Target: hemerythrin-like domain-containing protein from Pseudomonadota, with the sequence MAATDARLINWDDNLTTGVADMDEQHRILVNTLNEANLSLTDETSFEVLEQITRDLLSYALYHFETEEQLMQDSNYAEARPQEAETHLQQHRSFSAKVVEVRNQIKAGNRIPRDDLLSFLNNWLVNHILNTDKKLGAFLTSR

Starting minibinder: MSERFRRLKRIFRSFYRKFLAIVEGDPEFAAELRRLYARVASLREEERYYRATERLFRRFFAILERYRRKNQ

Modelled complex:
Amino acid sequence: MAATDARLINWDDNLTTGVADMDEQHRILVNTLNEANLSLTDETSFEVLEQITRDLLSYALYHFETEEQLMQDSNYAEARPQEAETHLQQHRSFSAKVVEVRNQIKAGNRIPRDDLLSFLNNWLVNHILNTDKKLGAFLTSR
Amino acid sequence: MSERFRRLKRIFRSFYRKFLAIVEGDPEFAAELRRLYARVASLREEERYYRATERLFRRFFAILERYRRKNQ
């Protein structure tokens, strides 16, 4: 039994939004998280963990900008104001968590690897399934 | 838009450096990574760079998978 399989996001069609740029970037995030789970051990140095964490979070923020541009270009907030507000609130809440995690790492506080990576895995999957797919459905239905 | 381009270049370079460090002990895999990065890093049009980095991430991960199988 491979313990790493329980920590990995298995890509399936339920994660697909139908919007190529979103789906490609979601795959990058999933693959990067899966690689982090495979490459990082309890013996991984604090500096390496911080560097990988910063890269993952930086790409997530880049990805949010892609989604927010799609929302602006399609006038999503005018068409679906509650869904747009929820979407932006989730991006802001995640960004605040990113700042908190970075500040703890810079202060020298250890963040358990499994806790950080589990949070990121769960957040990403839930955000895609409950929020990104609504944007995708809107963009593809026009 | 140029800010997004600059940020994407920084992110991709950072990933490249970390992937290279993982496989650097195997010269064949390191050389393969360097060649792939060099082709993307030379692109000057934002749209071409963006699409190349998406495809190149997949190839980076494929190289890592091959490295792990060979060096288990």

All structures and effects on binding described here were computed, and none was measured in an experiment.

## Round 1: F57K

The predicted effect of F57K was negative and large. In the starting design, F57 on binder helix 3 packed against target I28, whereas the mutant could not be placed on the target with confidence. A charged lysine was probably a poor partner for that nonpolar side chain.

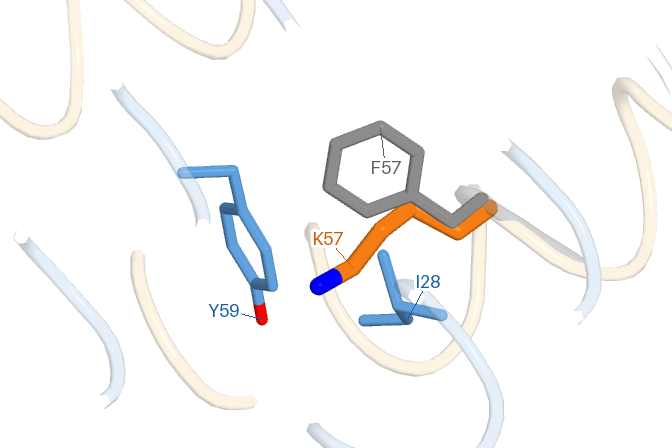
F57K overlaid on the parent's pose near target I28 and Y59, with the old side chain gray, the new one orange and target residues blue. Only one of the repeated predictions is pictured each time, with dashes for its possible hydrogen bonds; the discussion ignores those that don't recur across predictions.

## Round 2: R4Y+S14R

R4Y+S14R had a strongly negative predicted effect. On binder helix 1, R4 had formed hydrogen bonds to target Y62 and T66 and a salt bridge to E65, while S14 had hydrogen-bonded to target D55. No reliable model of the mutant complex emerged, and the loss could not be assigned to either mutation.

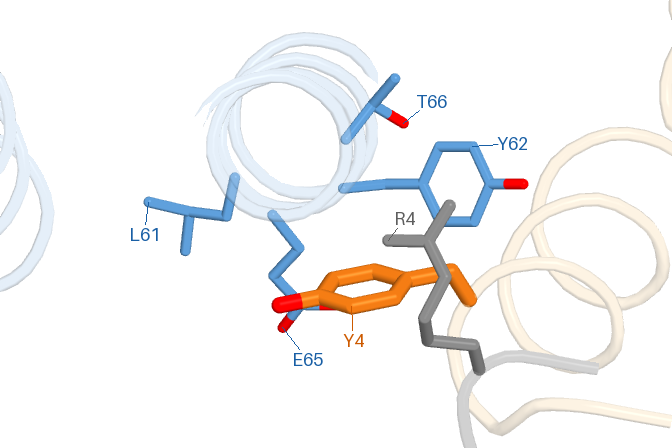
R4Y overlaid on the parent's pose beside target L61, Y62, E65 and T66.

## Round 3: R7K

For R7K, the predicted effect was positive, and this variant became the parent. The lysine on helix 1 kept the arginine's salt bridge to target E65. Elsewhere, binder R58 gained one to target E24, which may have helped, though the local contacts did not explain the improvement.

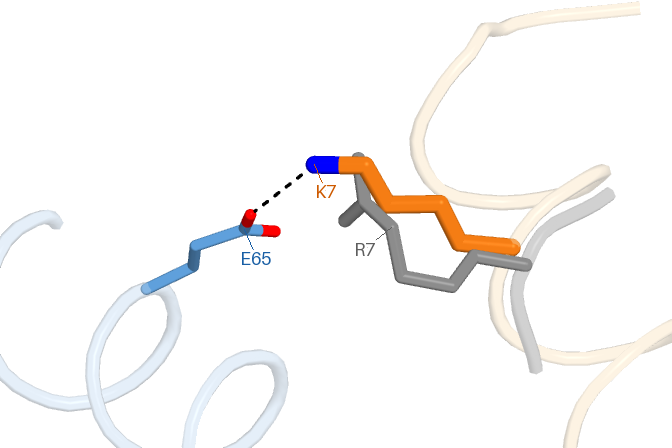
R7K next to target E65.

## Round 4: K7R+P27R

K7R+P27R came out negative in the prediction. The restored arginine at position 7 still paired with target E65, and position 27, on binder helix 2, made no lasting target contact as either residue. The binder shifted and lost the bridge from its R58 to target E24, consistent with undoing round 3, although replacing the proline may also have mattered.

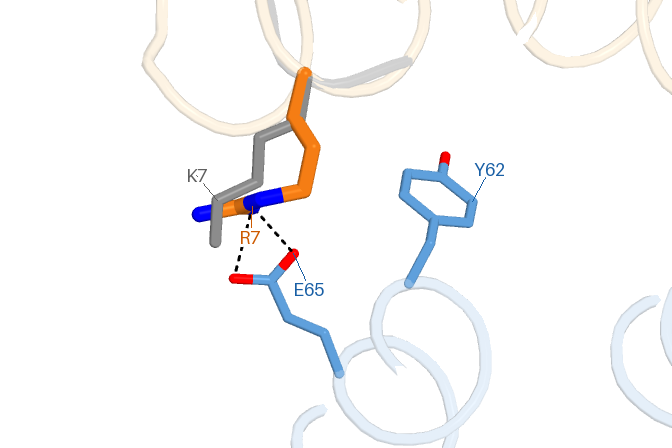
K7R near target Y62 and E65.

## Round 5: K18R

K18R produced a large positive predicted effect and was carried forward. On helix 1, K18 had packed against target Q51 and D55 and formed a salt bridge with D55. Arginine kept these contacts and added packing on target I52 and a bridge to E35, which binder R68 gave up. Its longer reach and broader charged group plausibly let it engage both acids.

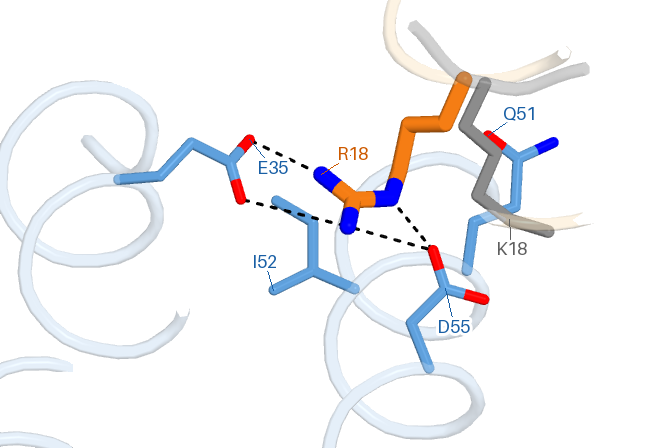
K18R among target E35, Q51, I52 and D55.

## Round 6: F15K

With F15K, the predicted effect was sharply negative. The ring of F15, on helix 1, had rested against target T32, D55 and Y59. Lysine touched only D55, and the binder shifted. Even with an acid nearby, a positive charge apparently could not replace the broad packing of an aromatic ring.

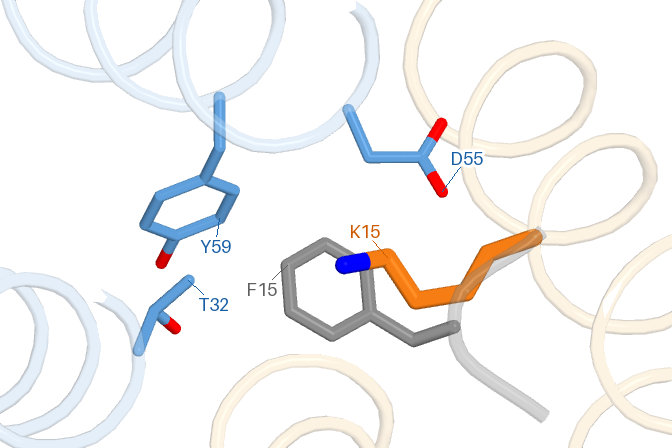
F15K with target T32, D55 and Y59.

## Round 7: L64K+E65K

The prediction for L64K+E65K was negative. On helix 3, L64 had only grazed target E35, and binder E65 had no persistent partner. K64 packed on target E35 and K65 brushed N31 and E35, but neither formed a salt bridge. Binder R18 lost its bridge to E35 as R68 regained one, suggesting that the added charges only reshuffled the pairing around this acid.

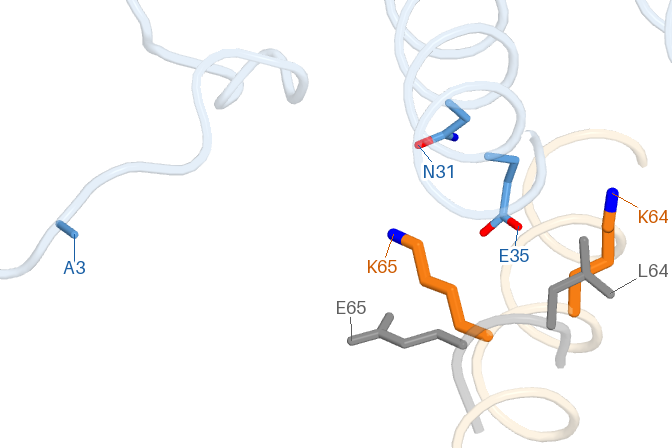
L64K+E65K near target A3, N31 and E35.

## Round 8: F57K

Tried on the current parent, F57K had a large negative predicted effect. This time the lysine packed on target I28 and Y59, just as the phenylalanine had, but binder F15 lost its packing on target T32 and Y59. Touching the same residues was evidently not enough, and the ring may also have supported neighboring contacts.

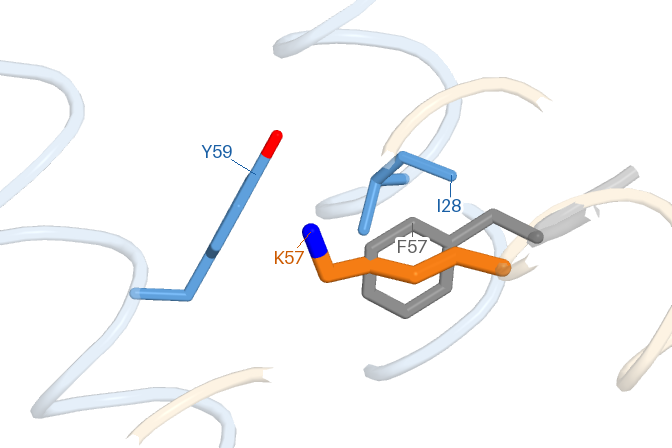
F57K against target I28 and Y59.

## Round 9: R4D

R4D was strongly negative in its predicted effect. The arginine's hydrogen bonds to target Y62 and T66, its packing and its salt bridge to E65 all disappeared. Aspartate instead put a negative charge beside that glutamate. The likely repulsion fitted a shift in pose, with binder Y50 also losing contact with target D21.

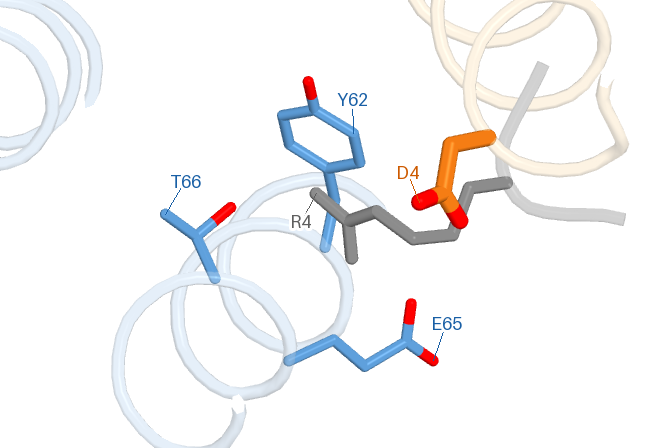
R4D facing target Y62, E65 and T66.

## Round 10: I11T+L64F

A large negative predicted effect followed I11T+L64F. On helix 1, I11 had packed against target S58, Y59 and Y62. Threonine added a hydrogen bond to S58 but no longer reached Y62, while binder F64 made fuller contact with target E35 than leucine had. Reduced nonpolar packing at position 11 was a plausible cause, but neither mutation was tested alone.

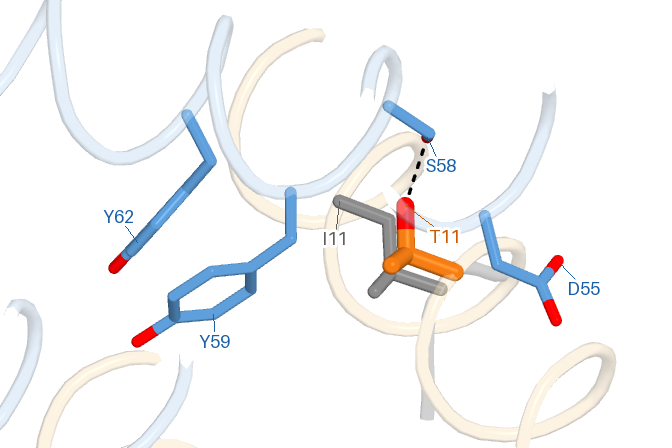
I11T beside target D55, S58, Y59 and Y62.

## Round 11: R4L+F15M

For R4L+F15M, the computed effect was heavily negative. Binder L4 still packed on target Y62 and E65 but could not supply arginine's hydrogen bonds or salt bridge. Binder M15 retained target D55 and Y59 but lost T32. Both changes thinned the contacts of helix 1, so either could have contributed.

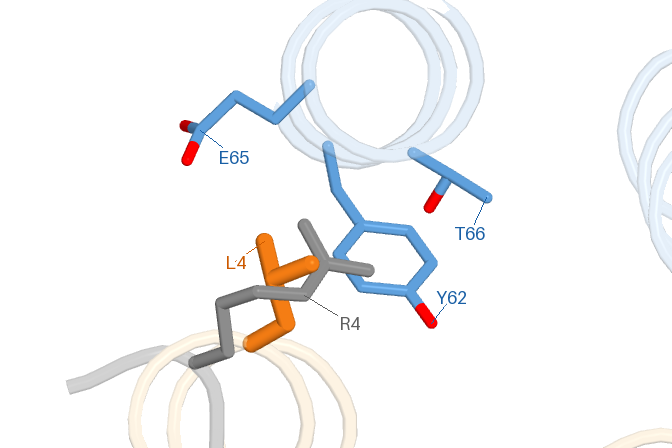
R4L with target Y62, E65 and T66.

## Round 12: F61Y

F61Y was predicted to be roughly neutral, and the parent stayed. On helix 3, F61 had packed on target N31 and T32. Tyrosine extended that packing to E35 and hydrogen-bonded to T32 and E35. These bonds may only have repaid the cost of taking the polar groups out of water.

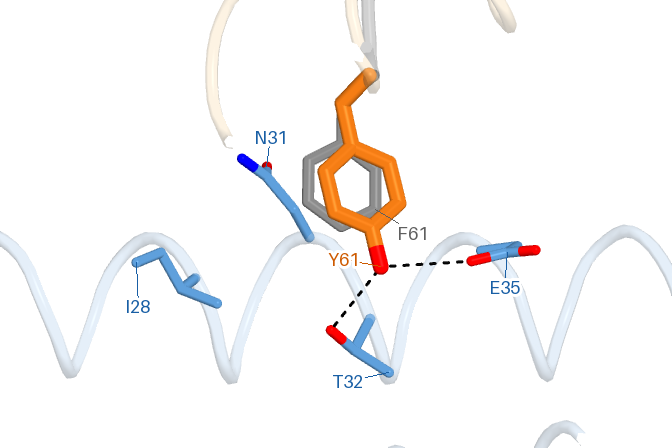
F61Y among target I28, N31, T32 and E35.

## Round 13: R18V+E54Y

The predicted effect of R18V+E54Y was positive, making this the new parent. Valine gave up arginine's salt bridges to target E35 and D55, but kept the packing on Q51 and I52 and added V48, which binder I22 now also touched.

On helix 3, E54 had sat unfavorably close to the like charge of target D21. Tyrosine hydrogen-bonded to D21 and Q25 and packed on both, as well as on E24 and I28. Relief of repulsion and wider packing could each have helped, and the two mutations' contributions were not separated.

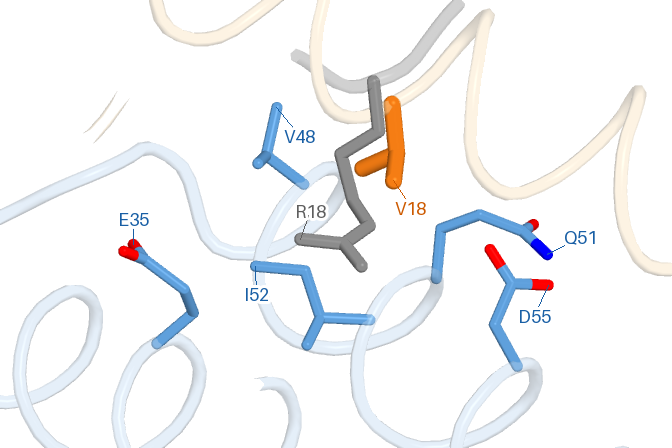
R18V near target E35, V48, Q51, I52 and D55.

## Round 14: A21G+F57Y

A21G+F57Y gave a negative predicted effect. Glycine removed the faint contact of binder A21 with target V48, while binder Y57 packed on target I28 as before. Binder I11 also lost its packing on target Y62. Glycine may have loosened helix 1, or the added hydroxyl may have suited the nonpolar site poorly.

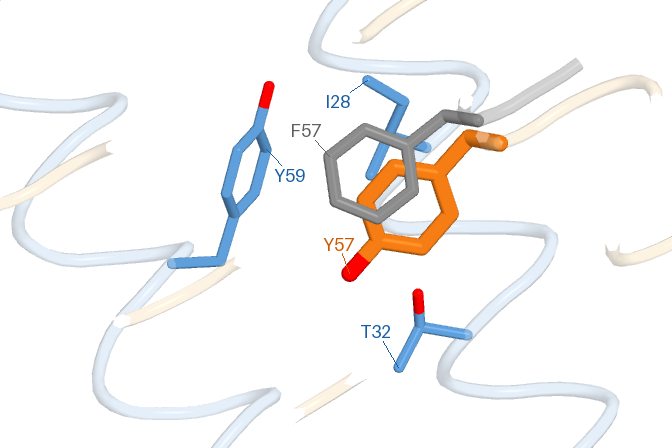
F57Y with target I28, T32 and Y59.

## Round 15: F61L

With F61L, the predicted effect was about neutral, so the parent was kept. Leucine maintained the packing on target N31 and E35 but lost T32, which binder F57 picked up. Together with round 12, this suggested that position 61 tolerated different bulky, uncharged side chains.

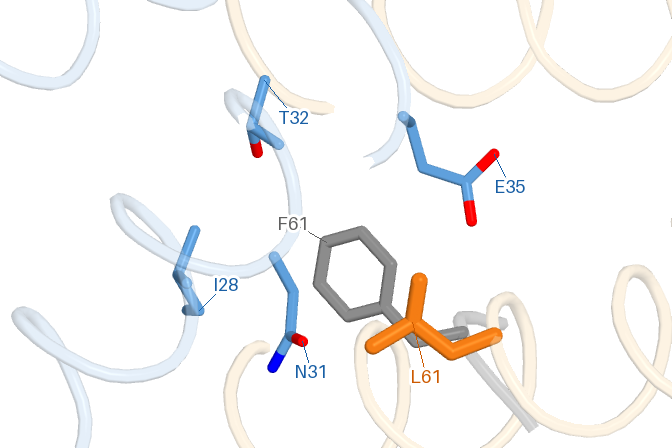
F61L beside target I28, N31, T32 and E35.

## Round 16: R4Y+Y50K

R4Y+Y50K left predicted binding essentially unchanged and was not carried forward. Binder Y4 lost the salt bridge to target E65 and the hydrogen bonds to Y62, but packed on both and still bonded to T66. On helix 3, Y50 had hydrogen-bonded to target D21 and Q25 and packed on D21 and Y62. Lysine replaced this with a salt bridge to D21, and binder R51 lost its own. Arginine at position 4 was thus replaceable in this combination, unlike in round 2.

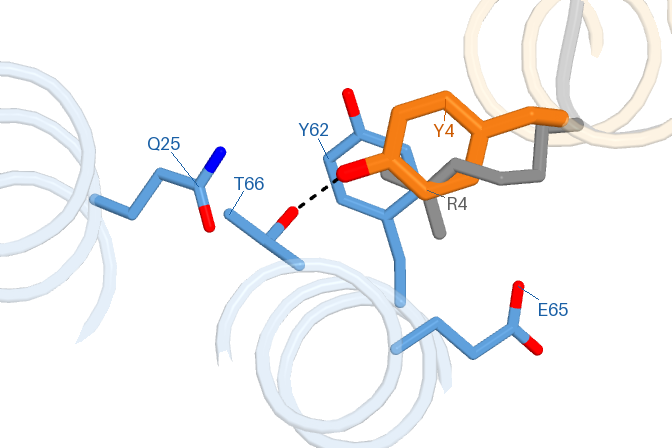
R4Y near target Q25, Y62, E65 and T66.

## Round 17: R51E

The predicted effect of R51E was large and negative. R51, on binder helix 3, had formed a salt bridge with target D21, whereas glutamate found no stable partner. Neighboring binder Y50 also lost its contacts with target D21 and Q25, suggesting that the bridge had helped hold this end of the helix in place.

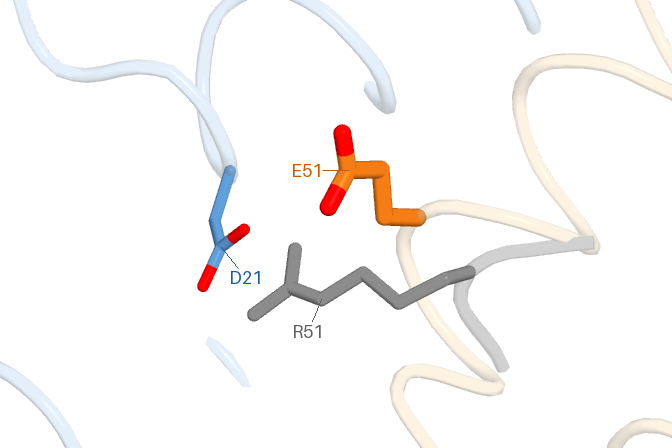
R51E near target D21.

## The resulting design

The best design was the round 13 parent, which differed from the start by R7K+K18V+E54Y. Its interface was modelled with confidence, and its predicted binding was far better than that of the starting design.

Its sequence: MSERFRKLKRIFRSFYRVFLAIVEGDPEFAAELRRLYARVASLREEERYYRATYRLFRRFFAILERYRRKNQ

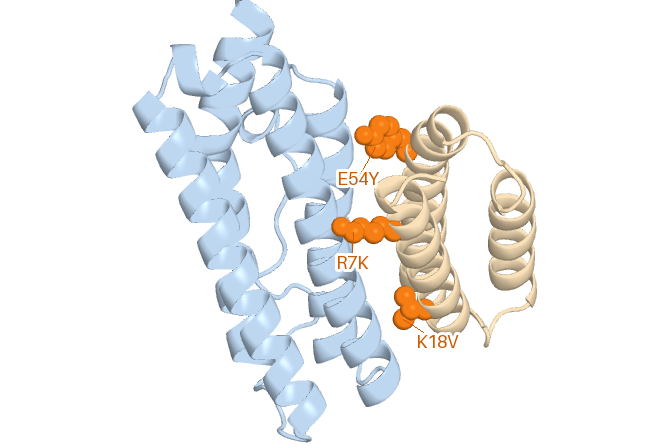
The final complex, with the target pale blue, the binder pale orange and the side chains that differ from the start as orange spheres.

## What the target wants from a binder

The predictions favored a nonpolar center on binder helices 1 and 3: F15 against target T32, D55 and Y59, F57 against target I28, and probably I11 against target S58, Y59 and Y62. Binder position 61 accepted phenylalanine, tyrosine or leucine.

Around that center, they favored basic side chains facing the target's acids, with binder R4 and K7 at target E65 and binder R51 at target D21. At binder position 18, arginine outperformed lysine. Valine there, packing on target V48 and I52, did better still when combined with tyrosine at binder position 54, which bonded to target D21 and Q25.

The changes most clearly disfavored were lysine at binder positions 15 or 57 and an acid at positions 4 or 51. Extra lysines or hydrogen bonds near target E35 brought no predicted gain.